Design review: a nanobody against a CARD domain-containing protein

The target is a CARD domain-containing protein from Characoidei, and the sequence used may be one domain of it.
Target sequence: LSADELSKVRLELIARVSEAVLKDVIDGLRSSNPPVLTGREANQILQANQVQEDRVGQLVDMVYNKGDVASVLMISILEQKDKHLTEKLDPEVKMNFKLQNNIFPC
Starting nanobody sequence: QVQLVESGGGLVRPGGSLRLSCAASGSGITLLDMGWYRQAPGKQRELVARITSSGSATYADSVKGRFTISRDNAKNAVYLQMNSLKPEDTAVYYCNAIAKHGTYGNYWGQGTQVTVSS

The predicted pose of the binder on its target:
Amino acid sequence: LSADELSKVRLELIARVSEAVLKDVIDGLRSSNPPVLTGREANQILQANQVQEDRVGQLVDMVYNKGDVASVLMISILEQKDKHLTEKLDPEVKMNFKLQNNIFPC
Amino acid sequence: QVQLVESGGGLVRPGGSLRLSCAASGSGITLLDMGWYRQAPGKQRELVARITSSGSATYADSVKGRFTISRDNAKNAVYLQMNSLKPEDTAVYYCNAIAKHGTYGNYWGQGTQVTVSS
């Protein structure tokens, strides 16, 4: 994992994720099986940050720290909510959400 | 409920080929991202290949050029064609799917053994 690769994912998502899509992604991650985000984490993203860029950045950071399958789930939800956005993401950048394996099966 | 069932594993000599299949069962399922992972004895489970809903595939470096992932959305299935098999490919292979079935979810199969040995 490199700081440069993480920075690319963060920058692309910050630049392109709309407020509506952000809320849809957070809702999907809260209600997933198993859940990726708690209600507290969702509130922290949406209500503790005043600017959209910080909200998207915190979402990315939280999901990244939860592992590669959580990251793939987030990207999959993004693809469903904004297909054009995910088509423009660098495949190698998407791959970096998969670098933390060794997550127990559910 | 979403269930994933793998098949196609077995014993093969080095240089041989196998084709793994994974089928999802259940009604009202939309399969999004699907993939194959493997775990050798005493090692952590590692990514082998993934394929997005749009058909974009990603491979581990150790299998590039030898393995091909594909999917058949009408059958709710993902496949892994494994060519030029090496003893290092010996592992239990697990199917993984990200799916929407009401809510989004992450699902795993029970695994299929692949053994590459002379």
Every structure and every binding effect described here is computed, not measured. Residues are numbered sequentially along each chain as shown, so nanobody positions may differ from antibody numbering schemes.

The first mutant carries Ser53 to Arg, in CDR2 of the nanobody. Ser53 sits at the edge of the interface, making only slight contact with the target's Glu79. Per the model, this substitution probably lowers affinity for the target, so the starting design remains the incumbent. Arg53 makes an equally slight contact, now with the target's Gln80. A long, charged side chain has replaced a small one without gaining a firm partner, which may be why it doesn't pay.

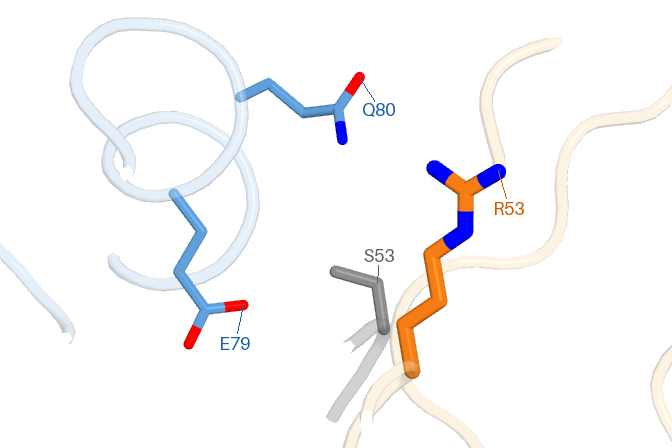
Close-up of the nanobody's Ser53 to Arg, with the old side chain in gray, the new one in orange and the target's Glu79 and Gln80 in blue. Only one of the repeated predictions is pictured each time, with dashes for its possible hydrogen bonds; only those that persist from model to model count as bonds in the text.

The next mutant changes Tyr104 to Phe, in CDR3. In the incumbent, Tyr104 lies against the target's Gly28 and Ile77, and its backbone shares a hydrogen bond with the backbone of the target's Asn33. I'd call this substitution a clear loser for binding the target, on the predictions, and the incumbent stays. The mutant's placement is too uncertain for its contacts to be read. Phe keeps the aromatic ring and removes only the hydroxyl, so that polar group probably matters here, although the incumbent's contacts show no hydrogen bond from it.

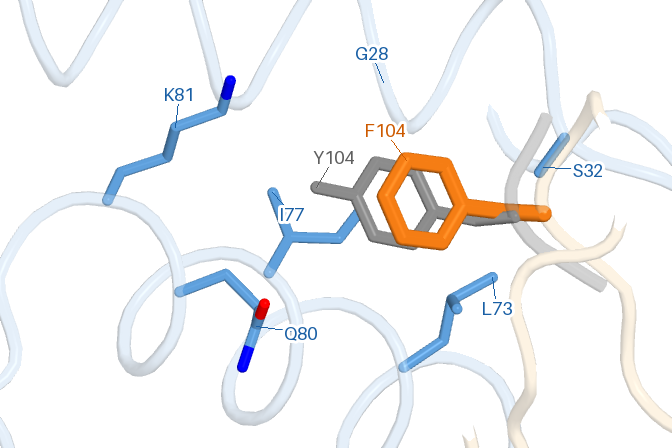
Close-up of Tyr104 to Phe, with the variant laid onto the earlier design's pose and the target's Gly28, Leu73, Ile77 and Gln80 among the residues drawn.

Two substitutions come together in the next mutant: Leu32 to Ser in CDR1 and Thr52 to Leu in CDR2. Leu32 rests on the target's Ser76 and Gln80, while Thr52 has no lasting contact with the target. There is reason to expect that the pair makes binding to the target much weaker, and the incumbent is kept. Neither new residue can be placed reliably. Ser32 offers far less greasy surface than Leu, a plausible cause, but the mutant can't separate that loss from any effect of Leu52.

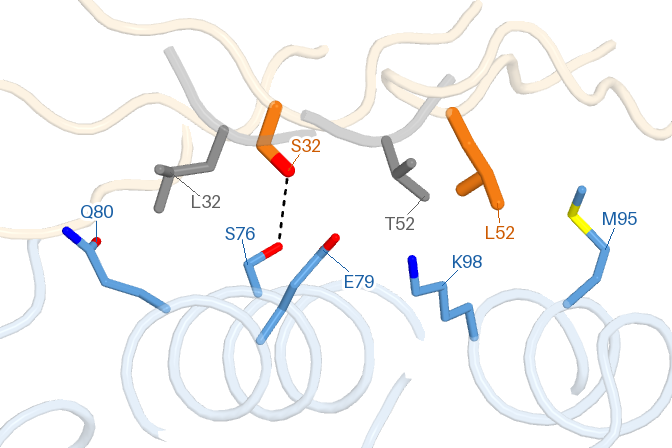
Close-up of Leu32 to Ser and Thr52 to Leu, with the target's Ser76, Glu79, Gln80, Met95 and Lys98 drawn.

Another double mutant combines Leu32 to Val with Tyr104 to Asp. The first residue covers the target's Ser76 and Gln80; the second touches Gly28 and Ile77 and bonds through its backbone to Asn33. This variant, set against the incumbent, is a far weaker predicted binder of the target, and it is not carried forward. Again the model gives no dependable placement. Asp puts a negative charge where an aromatic ring met the hydrophobic Ile77, a likely problem, though the milder trimming of Leu32 could also contribute.

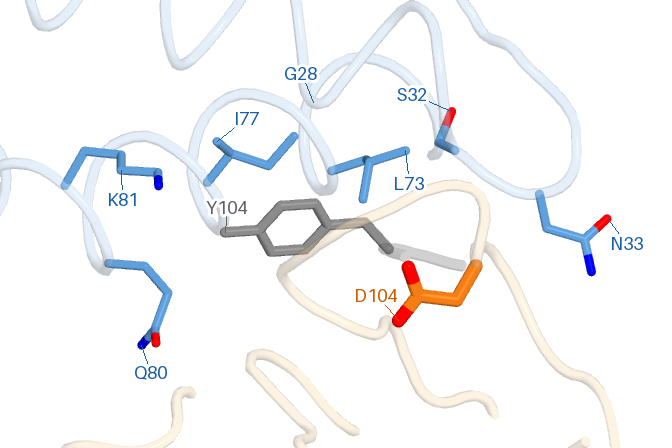
Close-up of Tyr104 to Asp, with the variant laid onto the earlier design's pose and the target's Gly28, Asn33, Leu73, Ile77 and Gln80 among the residues drawn.

The next mutant replaces Asn106 with Tyr, near the end of CDR3. Asn106 makes a backbone-to-backbone hydrogen bond with the target's Asn33 and lies against Val69. Owing to this substitution, the complex strengthens in the prediction, and the mutant becomes the incumbent. Tyr106 keeps both contacts and adds Pro34 and Leu73, while the nanobody's Asn96 now also reaches Val69. The larger aromatic side chain probably covers this mostly hydrophobic patch better than the short, polar Asn does.

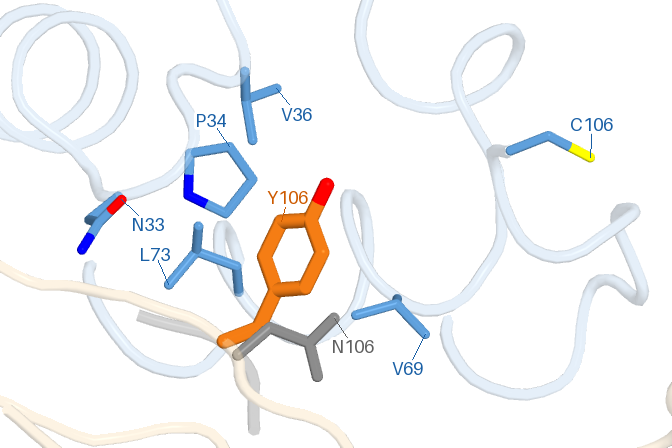
Close-up of Asn106 to Tyr, with the target's Asn33, Pro34, Val36, Val69, Leu73 and Cys106 drawn.

Gly105 to Asn comes next, between two CDR3 residues that both bond to the target's Asn33. Gly105 itself makes only light contact with the target's Asn33 and Leu73. When Asn is introduced, the modelled complex with the target is much weaker, so the incumbent holds. Asn105 still skims Asn33 but loses Leu73, Asn96 loses Val69, and the nanobody's Asp33 ends up close to the target's Glu79, which has the same charge. A likely reason is that there is little room here for a side chain larger than glycine's.

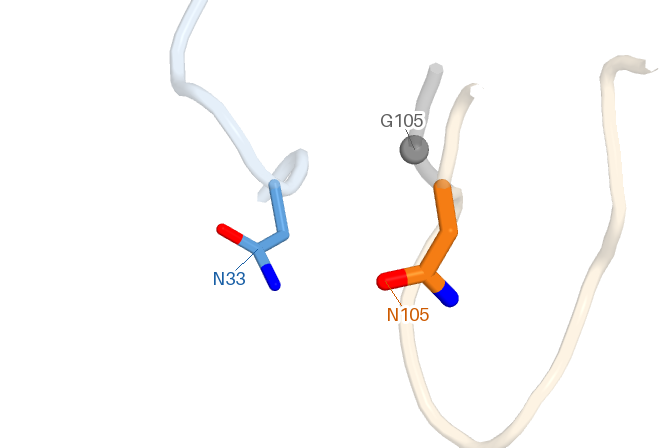
Close-up of Gly105 to Asn, with the target's Asn33 drawn.

In the following mutant, Thr58 in CDR2 becomes Ser. Thr58 sits against the target's Met95. Per the model, this substitution probably does not alter affinity for the target, and the incumbent is unchanged. Ser58 keeps the contact with Met95. The two side chains are both small and both carry a hydroxyl, so losing one methyl group appears to matter little.

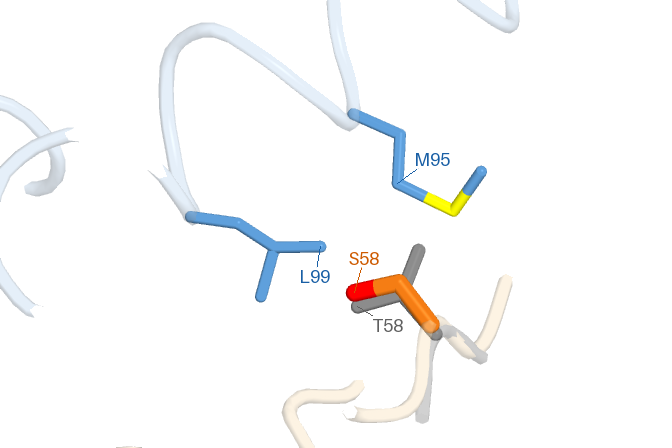
Close-up of Thr58 to Ser, with the target's Met95 and Leu99 drawn.

Tyr104 is then changed to Gly. In the current incumbent, Tyr104 lies on the target's Ile77 and keeps its backbone hydrogen bond to Asn33. On the predictions, I'd call this substitution a heavy loser for binding the target; the incumbent stays. No reliable contacts can be read for Gly104. Glycine removes the whole side chain, and with it everything that covered Ile77, which probably explains much of the loss.

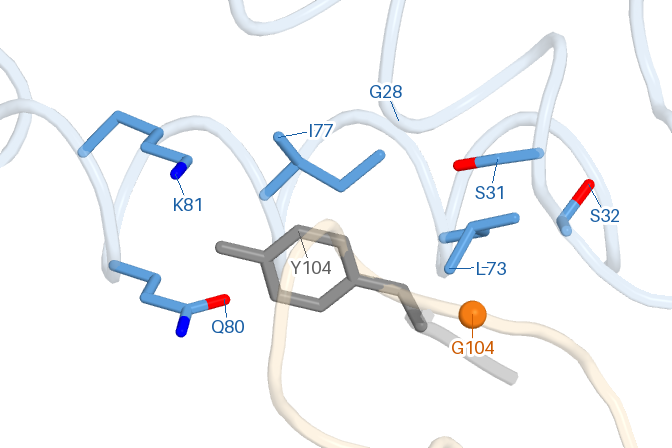
Close-up of Tyr104 to Gly, with the target's Gly28, Leu73, Ile77 and Gln80 among the residues drawn.

Next, Tyr59 in CDR2 becomes Trp. Tyr59 has no lasting contact with the target. There is reason to expect that this substitution makes binding to the target stronger, and the mutant becomes the incumbent. Trp59 gains only a glancing contact with the target's Leu99, and the whole pose shifts. Such a small contact does not account for the gain; the shift may be involved, but the contacts leave the cause open.

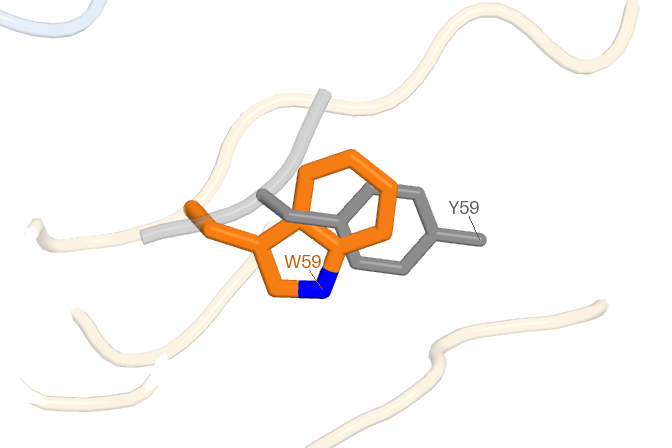
Close-up of Tyr59 to Trp, where no target residue is close enough to be drawn.

The next mutant takes Leu32 in CDR1 to Asn. As before, Leu32 rests on the target's Ser76 and Gln80. The Asn32 variant, set against the incumbent, is a far weaker predicted binder of the target, and the incumbent remains. Its placement is too uncertain to interpret contact by contact. This time the position is changed alone: Asn is close to Leu in size but polar, so the loss suggests that hydrophobic character matters at this spot.

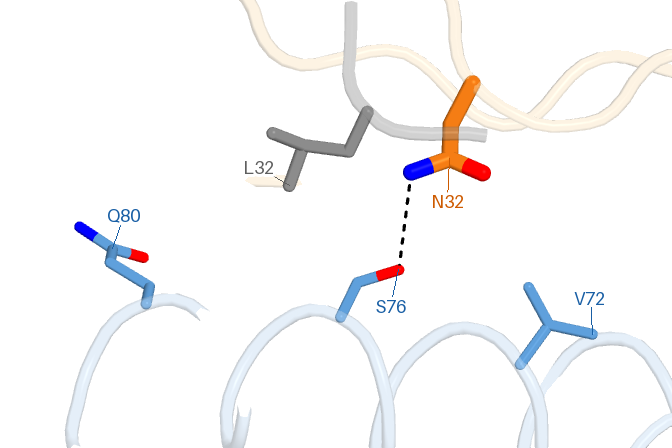
Close-up of Leu32 to Asn, with the target's Val72, Ser76 and Gln80 drawn.

Two neighbours in CDR3 change together in the next mutant, Tyr104 to Leu and Gly105 to Ala. Tyr104 now covers the target's Ile77 and Gln80 and bonds through its backbone to Asn33; Gly105 lightly touches Asn33 and Leu73. Owing to the pair, the complex weakens greatly in the prediction, and the incumbent is retained. Neither new residue is placed with confidence. Leu removes the aromatic ring and hydroxyl while Ala adds a methyl group to a tight-looking spot, and this mutant can't apportion the damage.

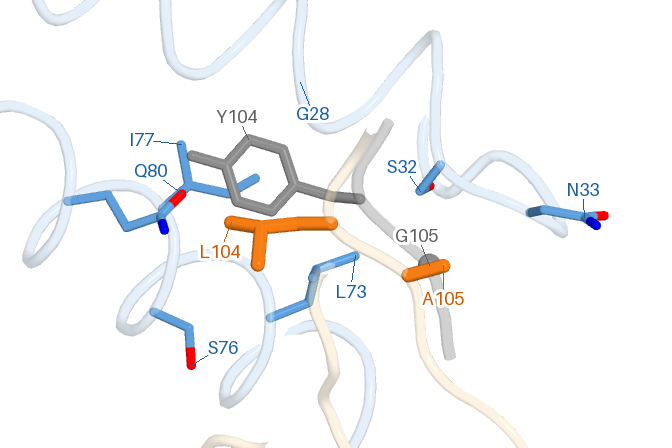
Close-up of Tyr104 to Leu and Gly105 to Ala, with the target's Asn33, Leu73, Ser76, Ile77 and Gln80 among the residues drawn.

Another CDR3 pair follows: Tyr106 to Gln and Tyr107 to Phe. Tyr106 touches the target's Pro34, Val69 and Leu73 and has the backbone bond to Asn33, which Tyr107 grazes. When the two are introduced, the modelled complex with the target is much weaker, so neither is carried forward. Gln106 keeps only Val69, and Phe107 has no lasting contact. The pose shifts: Tyr104 gains Gly28 and a hydrogen bond to Gln80, but the framework residue Tyr37 loses Asp68 and Val69. Polar Gln probably suits the hydrophobic patch poorly, though the share due to Phe107 is unknown.

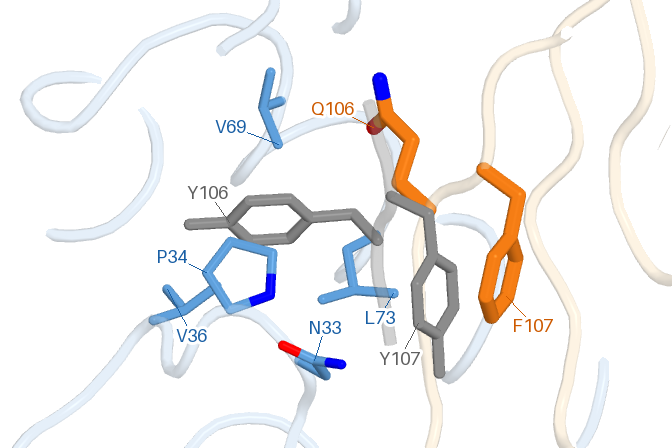
Close-up of Tyr106 to Gln and Tyr107 to Phe, with the target's Asn33, Pro34, Val36, Val69 and Leu73 drawn.

Gln at position 106 is also tried with Ile98 to Val, again in CDR3. Ile98 lies against the target's Val72 and Leu73, and Tyr106 has the contacts just described. Per the model, this pair probably lowers affinity for the target by a wide margin, and the incumbent stays. Val98 touches Leu73 and Ser76 instead. The Gln106 side chain bonds to the backbone of Val69, but its own backbone bond to Asn33 is gone, as is Tyr37's to Asp68. The nanobody's Lys100 also nears the target's Lys81, an unfavourable pairing of like charges. The two substitutions' effects remain tangled.

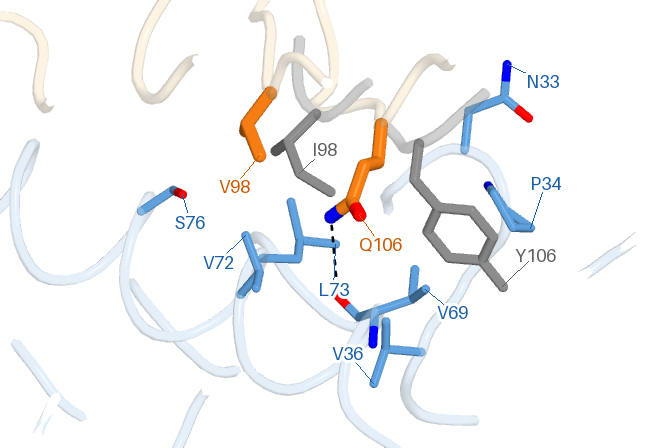
Close-up of Tyr106 to Gln and Ile98 to Val, with the target's Asn33, Val69, Val72, Leu73 and Ser76 among the residues drawn.

The next mutant pairs Trp59 to Met in CDR2 with Asn96 to Tyr in CDR3. Trp59 only grazes the target's Leu99, while Asn96 rests on Val69. I'd call the pair a loser for binding the target, as predicted, and the incumbent is kept. Met59 lightly touches Met95, and Tyr96 has no lasting contact. In the shifted pose, Asp33 gains a hydrogen bond to Ser76 but sits near Glu79, and Tyr37 loses Asp68. Those like charges may contribute, but neither substitution can be blamed alone.

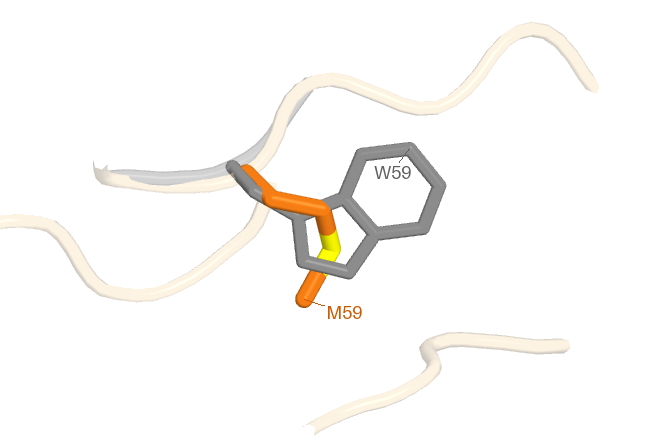
Close-up of Trp59 to Met, with the old binder laid onto the new pose and no target residue close enough to be drawn.

Tyr104 to Leu now appears by itself. Tyr104 covers the target's Ile77 and Gln80 and holds the backbone bond to Asn33. There is reason to expect that this substitution makes binding to the target much weaker, and the incumbent stands. Yet Leu104 keeps all of those contacts and adds Leu73 and Ser76. What disappears, as the pose shifts, is Leu32's hold on Ser76 and Gln80. Greasy contact alone evidently doesn't replace Tyr here; the missing ring and hydroxyl are the likely difference.

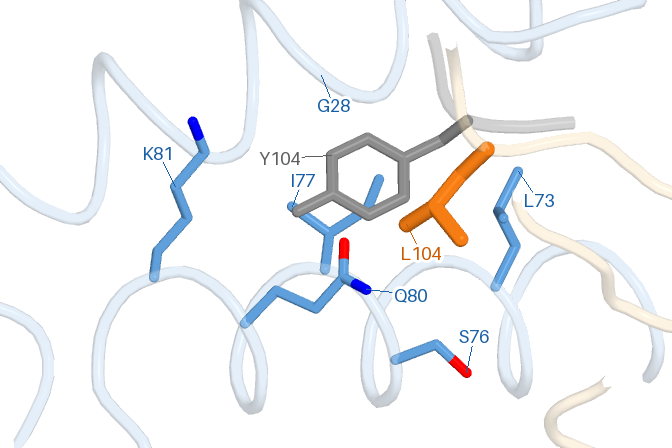
Close-up of Tyr104 to Leu, with the target's Gly28, Leu73, Ser76, Ile77, Gln80 and Lys81 drawn.

Tyr106 to His is the next substitution. Tyr106 spans the target's Pro34, Val69 and Leu73 and bonds to Asn33 through its backbone. The His106 variant, set against the incumbent, is a far weaker predicted binder of the target, so the incumbent remains. His106 retains only Val69, and both Tyr37 and Asn96 lose their contacts with that same residue. His is smaller and more polar than Tyr, a likely handicap on a hydrophobic patch.

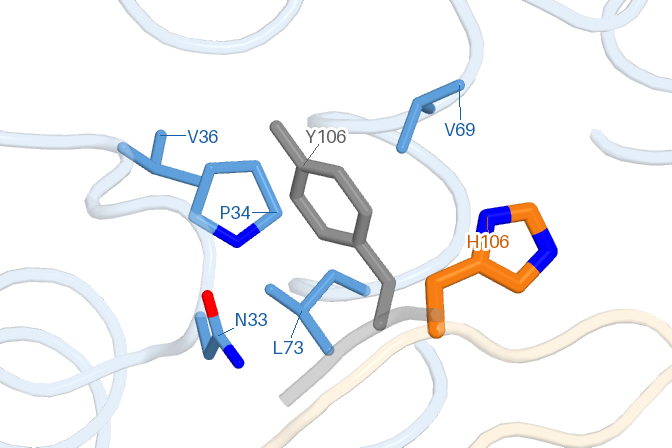
Close-up of Tyr106 to His, with the target's Asn33, Pro34, Val36, Val69 and Leu73 drawn.

Ile98 to Trp follows. Ile98 sits in CDR3 against the target's Val72 and Leu73. Owing to this substitution, the complex weakens greatly in the prediction, and the incumbent is not replaced. The model can't settle where Trp98 goes. Both side chains are hydrophobic, so size is the likelier problem: Trp is much bulkier than Ile.

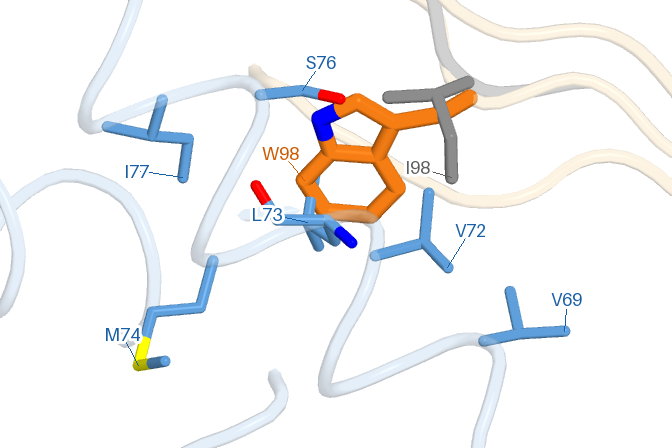
Close-up of Ile98 to Trp, with the variant laid onto the earlier design's pose and the target's Val69, Val72, Leu73 and Ile77 among the residues drawn.

The next mutant changes Arg50 to Phe, in CDR2. Arg50 lies against the target's Val72. When Phe is introduced, the modelled complex with the target is much weaker, and the incumbent is kept. Phe50 still touches Val72, but the pose shifts: Leu32 loses Ser76 and Gln80, and Asp33 leaves Val72 for a place near the like-charged Glu79. Replacing a long, positively charged side chain with a rigid aromatic one appears to disturb the neighbours more than the direct contact.

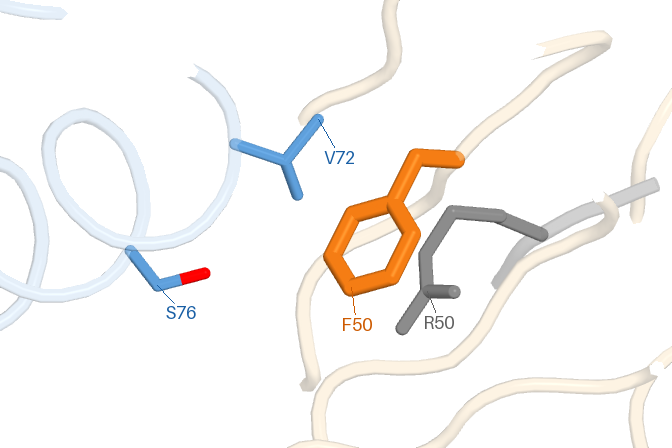
Close-up of Arg50 to Phe, with the target's Val72 and Ser76 drawn.

Thr58 to Ser returns, now together with Tyr106 to Ile. Thr58 rests on the target's Met95; Tyr106 covers Pro34, Val69 and Leu73 and keeps the backbone bond to Asn33. Per the model, the pair probably boosts affinity for the target, and this mutant becomes the incumbent. Ile106 keeps the backbone bond, Val69 and Leu73 but not Pro34, while Tyr104 gains Leu73. Ser58 now only grazes Leu99. A compact, hydrophobic Ile plausibly suits this patch. Ser58 alone made no predicted difference in an earlier incumbent, which points towards Ile106 without proving it.

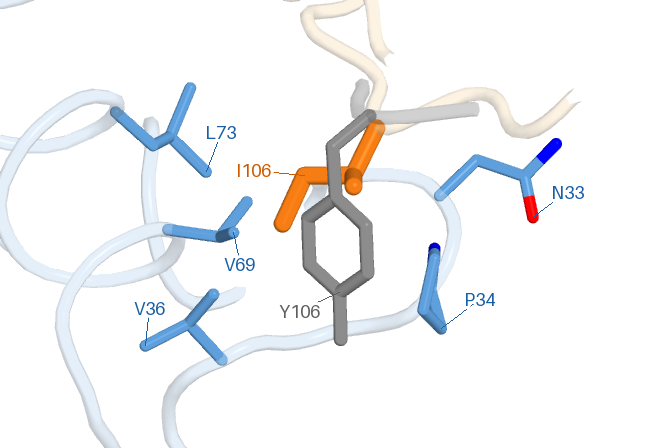
Close-up of Tyr106 to Ile, with the target's Asn33, Pro34, Val36, Val69 and Leu73 drawn.

This last mutant is the best design overall, predicted to bind far better than the starting nanobody. It differs from the start by Thr58 to Ser, Tyr59 to Trp and Asn106 to Ile.
Final nanobody sequence: QVQLVESGGGLVRPGGSLRLSCAASGSGITLLDMGWYRQAPGKQRELVARITSSGSASWADSVKGRFTISRDNAKNAVYLQMNSLKPEDTAVYYCNAIAKHGTYGIYWGQGTQVTVSS

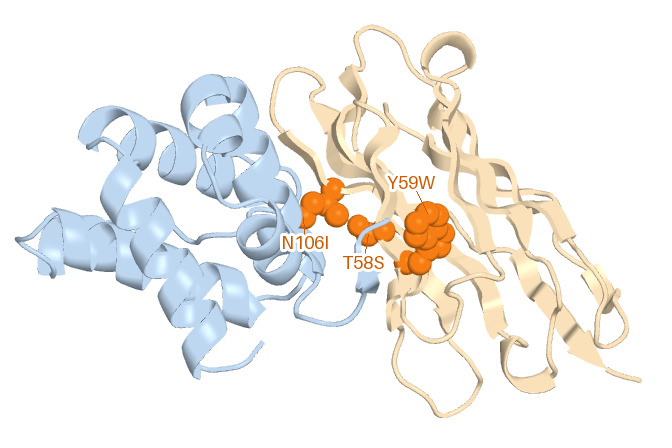
The whole final complex, with the target in pale blue, the nanobody in pale orange and the side chains that differ from the start as orange spheres.

What the predictions favor for this target is a hydrophobic surface with a few well-placed polar groups, set against the helical stretch from Asp68 to Gln80 and the loop around Asn33. CDR3 carries much of it. Position 104 wants Tyr: Phe, Gly and Leu each cost a great deal alone, and the mutants pairing Asp or Leu with another change fared no better. Since Phe lacks only the hydroxyl and Leu keeps the contacts, both the ring and its polar group seem to count. Position 106 wants a hydrophobic side chain over Val69 and Leu73. Tyr improves on Asn, and Ile does well alongside Ser58, whereas His loses heavily, as do both pairs containing Gln. Position 105 is best left as Gly, since Asn is costly there; Ala was tried only beside Leu104.

At position 98, Ile suits Leu73 and its surroundings. Trp is probably too big, while Val remains unresolved because it came with Gln106. In CDR1, position 32 favors Leu against Ser76 and Gln80: Asn alone is costly, and the pairs containing Ser or Val also fail. In CDR2, Arg50 is worth keeping, Arg at position 53 is best avoided, and position 58 tolerates Ser. Trp59 helps for reasons its contacts don't show, and the pair that removes it is worse. Finally, it seems wise to keep the framework's Tyr37 near Asp68 and the nanobody's Asp33 on Val72, away from the target's Glu79, because several of the weaker mutants lose one or both of these arrangements.